The binder covered a mostly helical surface of precorrin-2 dehydrogenase from Priestia megaterium. There a polar stretch rich in glutamine and glutamate lay beside a more hydrophobic patch of leucine and valine, edged by an arginine.

Target sequence: MYTVMLDLKGRSVLVVGGGTIATRRIKGFLQEGAAITVVAPTVSAEINEWEAKGQLRVKRKKVGEEDLLNVFFIVVATNDQAVNKFVKQHIKNDQLVNMASSFSDGNIQIPAQFSRGRLSLAISTDGASPLLTKRIKEDLSSNYDESYTQYTQFLYECRVLIHRLNVSKSRKHELLTEIIDDQYRLSLVKQREFLQQIEKYK

Starting minibinder, 89 residues: RSKLYASKRVRFRYKGNRVTVFIEIYDNGDGTATVYIMAFVRPSSSSSSSSSSSSGSDQRVLRFDFRIRKEDLSIERIIERVKREIDRQ

This is the structural model for those sequences.
Amino acid sequence: MYTVMLDLKGRSVLVVGGGTIATRRIKGFLQEGAAITVVAPTVSAEINEWEAKGQLRVKRKKVGEEDLLNVFFIVVATNDQAVNKFVKQHIKNDQLVNMASSFSDGNIQIPAQFSRGRLSLAISTDGASPLLTKRIKEDLSSNYDESYTQYTQFLYECRVLIHRLNVSKSRKHELLTEIIDDQYRLSLVKQREFLQQIEKYK
Amino acid sequence: RSKLYASKRVRFRYKGNRVTVFIEIYDNGDGTATVYIMAFVRPSSSSSSSSSSSSGSDQRVLRFDFRIRKEDLSIERIIERVKREIDRQ
Repeated sequence: MYTVMLDLKGRSVLVVGGGTIATRRIKGFLQEGAAITVVAPTVSAEINEWEAKGQLRVKRKKVGEEDLLNVFFIVVATNDQAVNKFVKQHIKNDQLVNMASSFSDGNIQIPAQFSRGRLSLAISTDGASPLLTKRIKEDLSSNYDESYTQYTQFLYECRVLIHRLNVSKSRKHELLTEIIDDQYRLSLVKQREFLQQIEKYK
Repeated sequence: RSKLYASKRVRFRYKGNRVTVFIEIYDNGDGTATVYIMAFVRPSSSSSSSSSSSSGSDQRVLRFDFRIRKEDLSIERIIERVKREIDRQ
């Protein structure tokens, strides 16, 4: 299994199913700016609310072959074996498909994951242990706490500014290395002082 | 001699945005405090951020500071100040 980060902004995502699995997946896709269509005979109250706010489309029917056409990412979010079999029979080899009930029937895994601003972490044991995956995610979430949200934005801003400086590659590397330190992560003042310092070199 | 007085994080909604604010407050030792702000302003999905929106371009990051008398310092005053900065496009 090869690890990638998908950019779903503006991309068509089809969610097959309207229950708890579907609701959980949709919440993540909405945060990524995906163009979501849900196909299911019935949907959860949360999915109804999102439709009412114009955040996604709902087709209240069983999935048909026509629903699978021209979709960037297909997510089969149901345990219904008849639905899973139908989708498997009608997807094309070049489509991205996640099957919630079967790792082997799709070509995309959705790992355990969390983010802190520009930091994204994904954890998978490739089906070996969901419990180990959960434990590792909890450990990483604790170690890489919410301070990383503003810190990774600071690091990004510094990278943009430092890249533009008229100094040696060695000096740029030194500056980029200096800011990888808890003194900067834990202090907006230290971050501001550093940003002011490098802006003077323009 | 400024000393760290408080470090806080607040979240609120404003004009169709979800706003996350990282706040550091330093006591200046003269009855005033300096408030350092880093705010992330993200559109809620109810606006033009539908299927055609590009990633990253929907989020604004604000970085500023201000001085205030300690007697006037409150989370509500900080939130009001952030709202004004959001409006200053």

All structures and outcomes described here came from computation, and none was measured in an experiment.

The binder presented a sheet of four strands. Its Phe22, Met38, Phe40 and Val61 together covered target Thr149, Gln150 and Gln153, while its Glu24, Tyr26 and Tyr36 met the patch around target Leu188 and Val189. Binder Arg63 and Asp65 formed salt bridges with target Glu157 and Arg192, respectively. Each variant was made from the best design so far, the incumbent, and compared with it.

The first variant combined S51D and S54G in the binder's long loop with R63W on strand 4. Ser51 had no lasting contact and Ser54 grazed target Lys9, whereas Arg63, besides its salt bridge, hydrogen-bonded to target Gln191 and lay against Leu195. The predicted effect was strongly negative. The variant could not be placed reliably on the target, so there were no contacts to show which mutation was responsible.

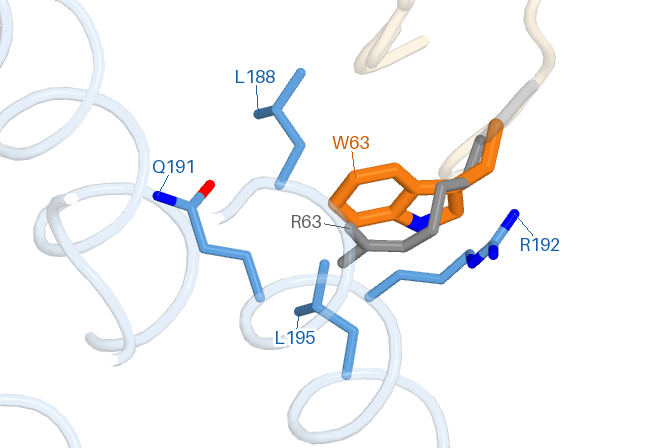
R63W near target Leu188, Gln191, Arg192 and Leu195, with the old binder overlaid on the new pose (old side chain gray, new one orange, target residues blue). Each close-up shows one of several predicted models, with close polar atoms joined by dashes; only those that persist from model to model count as bonds in the text.

Next came S7K on strand 1 with S51D, replacing two serines that had no stable hold on the target. Computed binding stayed about the same, and the starting design remained the incumbent. Lys7 reached the backbone of target Leu186 with a hydrogen bond, while Asp51 found no partner. An exposed hydrogen bond may add little because it replaces bonds to water.

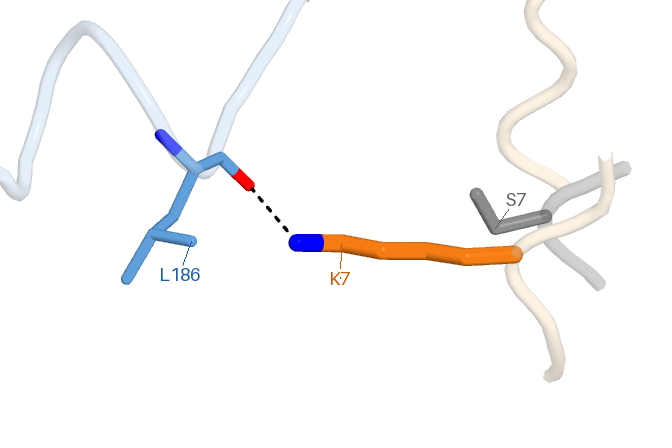
S7K beside target Leu186.

S51D was then paired with R9I on strand 1, where Arg9 had rested against target Glu146. This variant was a slightly better predicted binder and became the incumbent. Ile9 kept the contact with Glu146, and Asp51 again stayed free. Isoleucine generally suits a strand, but the contacts themselves did not explain the gain.

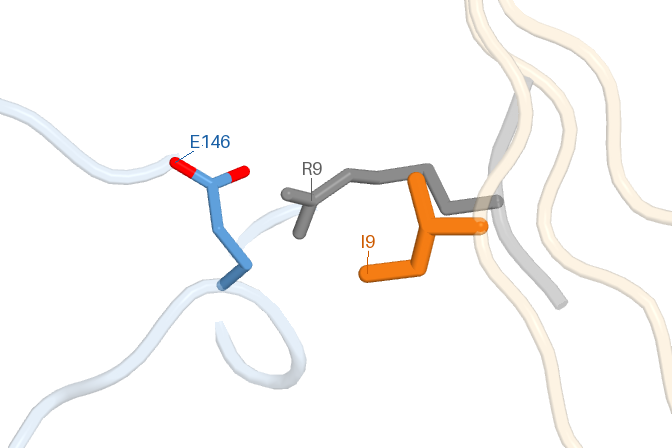
R9I beside target Glu146.

The loop mutations S50P and S54G replaced serines that made no persistent contact in this incumbent. The predicted effect was roughly neutral, and neither was kept. Pro50 stayed clear of the target and Gly54 just brushed its Lys9. New contacts elsewhere, including a salt bridge from binder Arg1 to target Glu193, brought no evident benefit.

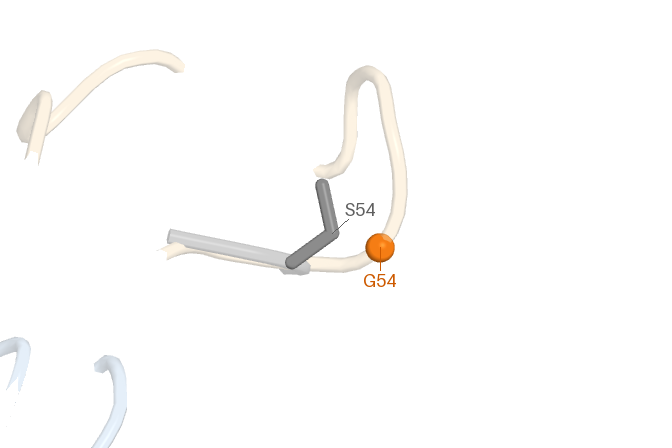
S54G, with no target residue near enough to be drawn.

The following variant carried Y26H on strand 2, I37G on strand 3 and S57N in the loop. Tyr26 had leaned on target Val189, Ile37 had skimmed Leu188, and Ser57 had lightly touched Lys9 and Gln31. The modelled interface improved slightly, and all three were carried forward. His26 still met Val189 and Gly37 remained marginal, while Asn57 lost touch with the target and binder Met38 came off target Leu188. Nothing in these contacts accounted for the improvement.

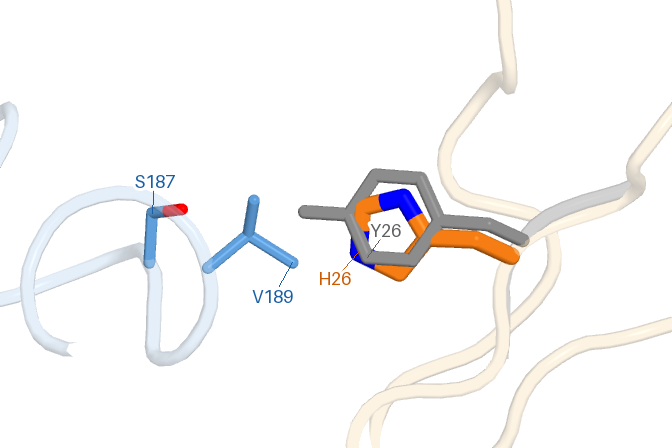
Y26H with target Ser187 and Val189.

S7K and R63W were now tried together. Ser7 was still unengaged, and Arg63 paired with target Glu157 and touched Leu195. Computed binding went up, and the variant became the incumbent. Lys7 again bonded to the backbone of target Leu186. Trp63 hydrogen-bonded to target Glu157 and spread over Leu188, Gln191, Arg192 and Leu195, while binder Tyr36 lost its contact with Arg192. An indole can cover nonpolar surface and still donate a hydrogen bond, which plausibly suited this site. Yet R63W was never tested alone and had fared badly in the first variant, so its value seemed to depend on the surrounding sequence.

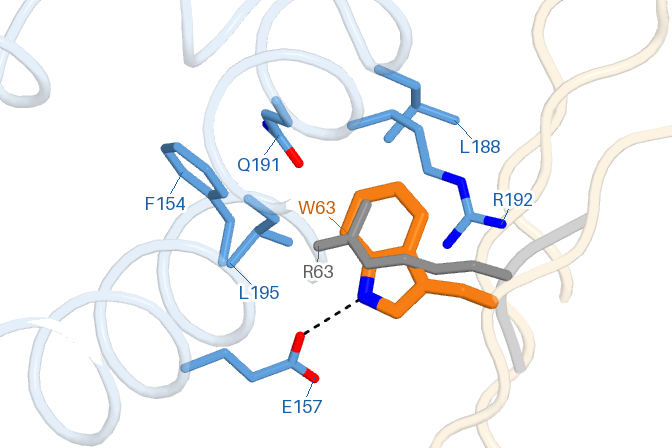
R63W among target Phe154, Glu157, Leu188, Gln191, Arg192 and Leu195.

On strand 2, F22S was combined with the reversion H26Y. Phe22 had lain across target Glu146, Thr149 and Gln150, and His26 against Val189. The modelled interface deteriorated sharply. Tyr26 kept the Val189 contact, but Ser22 scarcely reached target Gln150 and Leu188, and a salt bridge between binder Arg11 and target Glu146 disappeared. Loss of the phenyl ring was the likelier cause, since even polar side chains offer carbon atoms for a ring to cover.

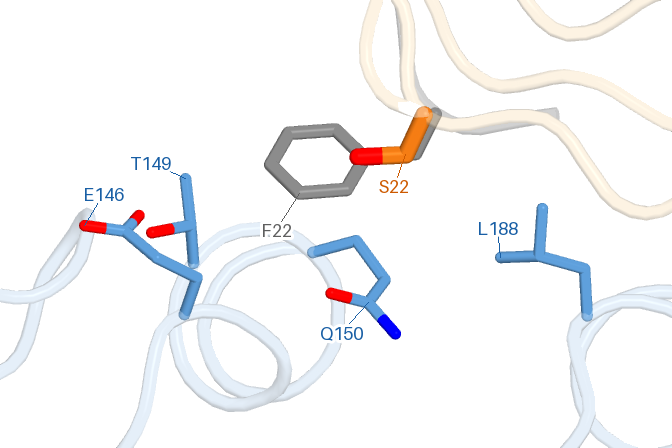
F22S with target Glu146, Thr149, Gln150 and Leu188.

Another variant joined Y36V on strand 3 to G56D in the loop. Tyr36 had touched target Val189, and Gly56 had no regular partner. The predicted effect was positive, and both mutations entered the incumbent. The binder shifted, with Val36 nestling against both Leu188 and Val189 of the target and Asp56 remaining unengaged. A compact hydrophobic side chain may have let the sheet fit this patch more closely, although a contribution from Asp56 could not be excluded.

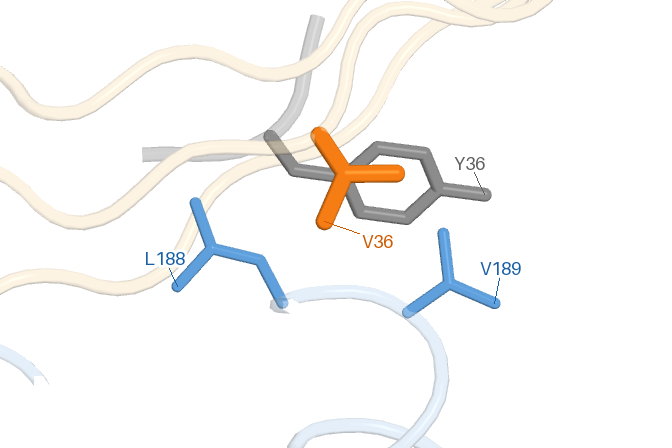
Y36V with target Leu188 and Val189.

H26Y returned alongside the loop mutation S47G. His26 had been in contact with target Val189, while Ser47 touched nothing consistently. Computed binding hardly moved, so the incumbent stood. Tyr26 sat on the same valine, Gly47 grazed target Lys53 and Gln55, and nearby loop serines picked up contacts. Either ring apparently served at position 26, which strengthened the suspicion that F22S had caused the earlier loss.

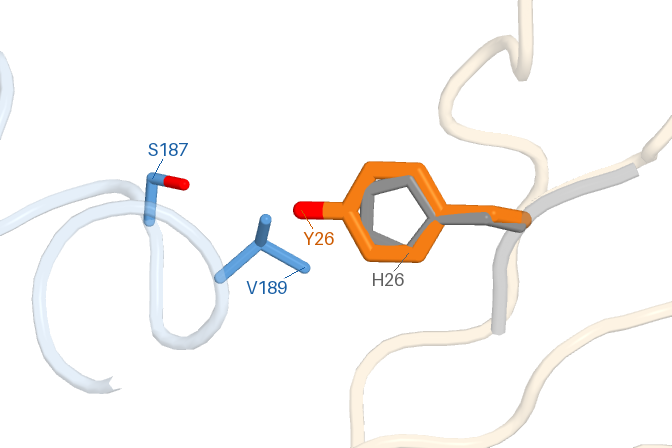
H26Y with target Ser187 and Val189.

M38Y on strand 3 came with S46D in the loop. Met38 had covered target Gln150 and Gln153, and Ser46 had just reached Lys53. The result was a far poorer predicted binder. It adopted a different pose, in which Tyr38 hydrogen-bonded to target Gln191 and lay against it and Leu195, while Asp46 had no lasting contact. Perhaps the rigid ring could not fit where the flexible methionine had, though the two mutations were not separated.

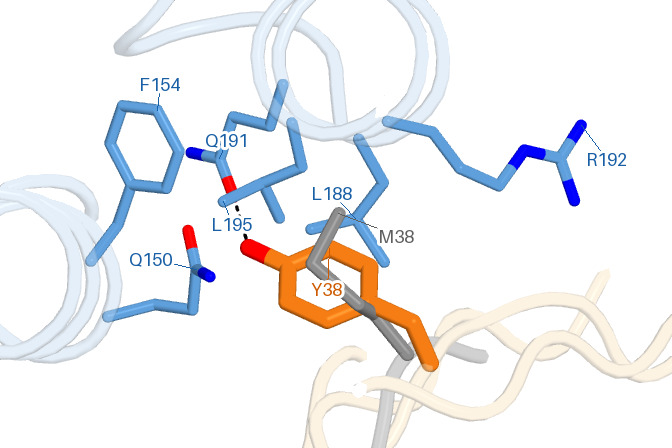
M38Y with target Gln150, Phe154, Leu188, Gln191, Arg192 and Leu195, the old binder overlaid on the new pose.

The next pair was N57Q in the loop and V61S on strand 4. Asn57 had brushed target Lys9, and Val61 had pressed against Gln153. Computed binding went down. Gln57 remained peripheral, whereas Ser61 kept the Gln153 contact and hydrogen-bonded to both Gln153 and Glu157. However, the binder shifted, and despite gains elsewhere its Ile9 and Phe22 came away from target Glu146. The new polar bonds probably did not repay the lost nonpolar packing.

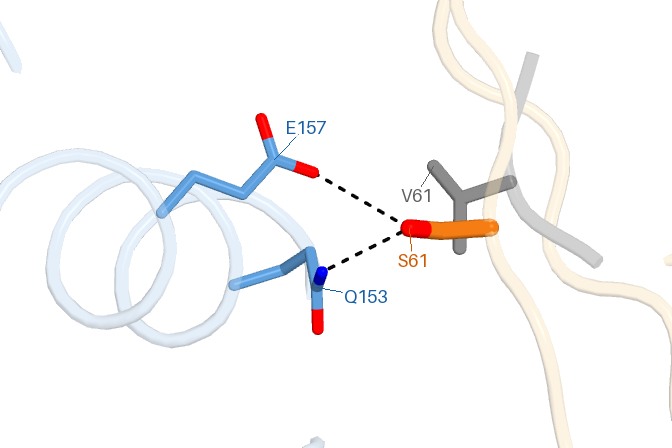
V61S with target Gln153 and Glu157.

The reversion V36Y was tested with S47G and S53G in the loop. Val36 had touched target Leu188 and Val189, Ser47 had been free, and Ser53 had skimmed target Gly33. Together these were expected to hurt slightly. Tyr36 retained only Val189. Gly47 grazed target Lys53 and Gly54, and Gly53 used its backbone to hydrogen-bond with target Gln55. The added loop contacts seemingly failed to offset the lost Leu188 contact, in line with the earlier result for valine.

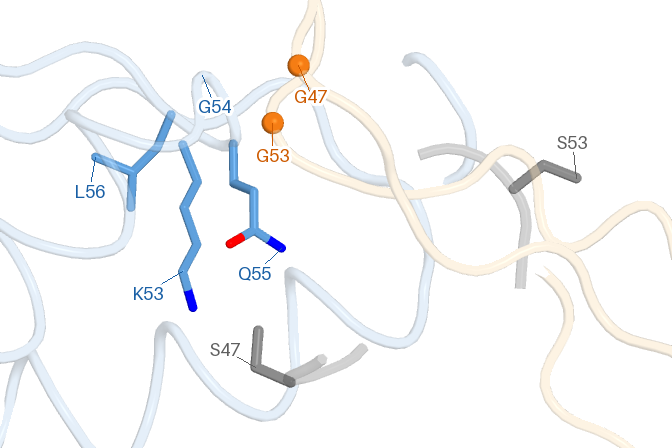
S53G and S47G with target Lys53, Gly54, Gln55 and Leu56, the old binder overlaid on the new pose.

F22S was then combined with M38H. Between them, Phe22 and Met38 had covered target Glu146, Thr149, Gln150 and Gln153. Computed binding fell steeply. In a different pose, Ser22 hydrogen-bonded to target Gln150 and touched Leu188, while His38 bonded to Gln191 and touched Leu195. As before, the polar stretch appeared to need nonpolar cover, although the loss could not be divided between the mutations.

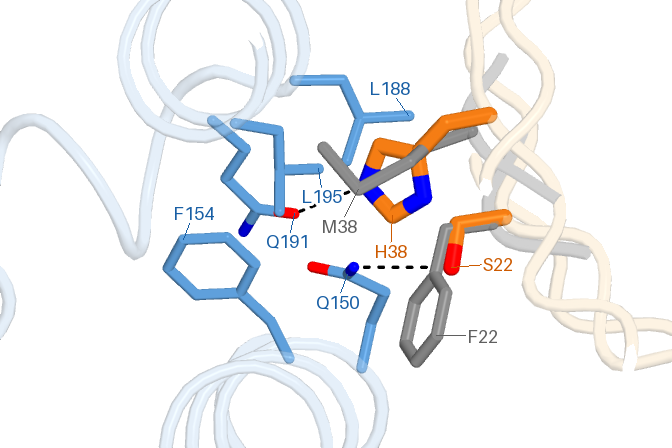
M38H and F22S with target Gln150, Phe154, Leu188, Gln191 and Leu195, the old binder overlaid on the new pose.

E24I on strand 2 was paired with S55Q in the loop. Glu24 had lain against target Ser187 and Leu188 and hydrogen-bonded to the backbone of Leu188 and Val189, whereas Ser55 had only grazed Lys9. The predicted effect was strongly negative, and no dependable pose emerged. Leu188 and Val189 sit at the start of a helix, where exposed backbone NH groups welcome a carboxylate. Isoleucine's side chain cannot accept such bonds, which offered a likely explanation, though E24I was not tested alone.

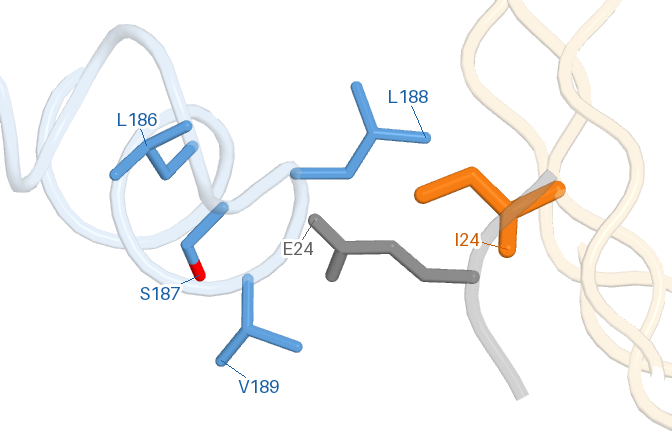
E24I with target Leu186, Ser187, Leu188 and Val189.

The best design overall was therefore the incumbent established by Y36V and G56D, which also carried S7K, R9I, Y26H, I37G, S51D, S57N and R63W. It was a far better predicted binder than the start, with an interface modelled at moderate confidence.

Final sequence: RSKLYAKKIVRFRYKGNRVTVFIEIHDNGDGTATVVGMAFVRPSSSSSSSDSSSSDNDQRVLWFDFRIRKEDLSIERIIERVKREIDRQ

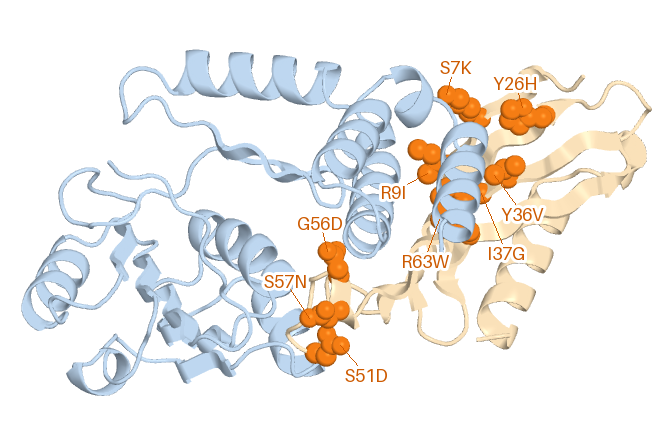
The whole final complex, with the target pale blue, the binder pale orange and side chains that differ from the start as orange spheres.

For this target, the predictions favored a sheet that laid nonpolar side chains over the polar stretch from Glu146 to Gln153. On the binder, that meant an aromatic ring at 22, a flexible methionine at 38 and a valine at 61, beside Ile9 and the untested Phe40. At the target's Leu188 and Val189 patch, they favored a carboxylate at binder position 24 to accept backbone hydrogen bonds, a small hydrophobic residue at 36, and either histidine or tyrosine at 26. Trp63 was favored in the company of Lys7, and binder Arg11 and Asp65, never varied, supplied salt bridges to target Glu146 and Arg192.

Because mutations always came in groups, these preferences remained inferences. The predictions argued against serine at 22 or 61, tyrosine or histidine at 38, and isoleucine at 24. They also gave little reason to pursue extra loop contacts or exposed hydrogen bonds at the expense of the sheet's packing.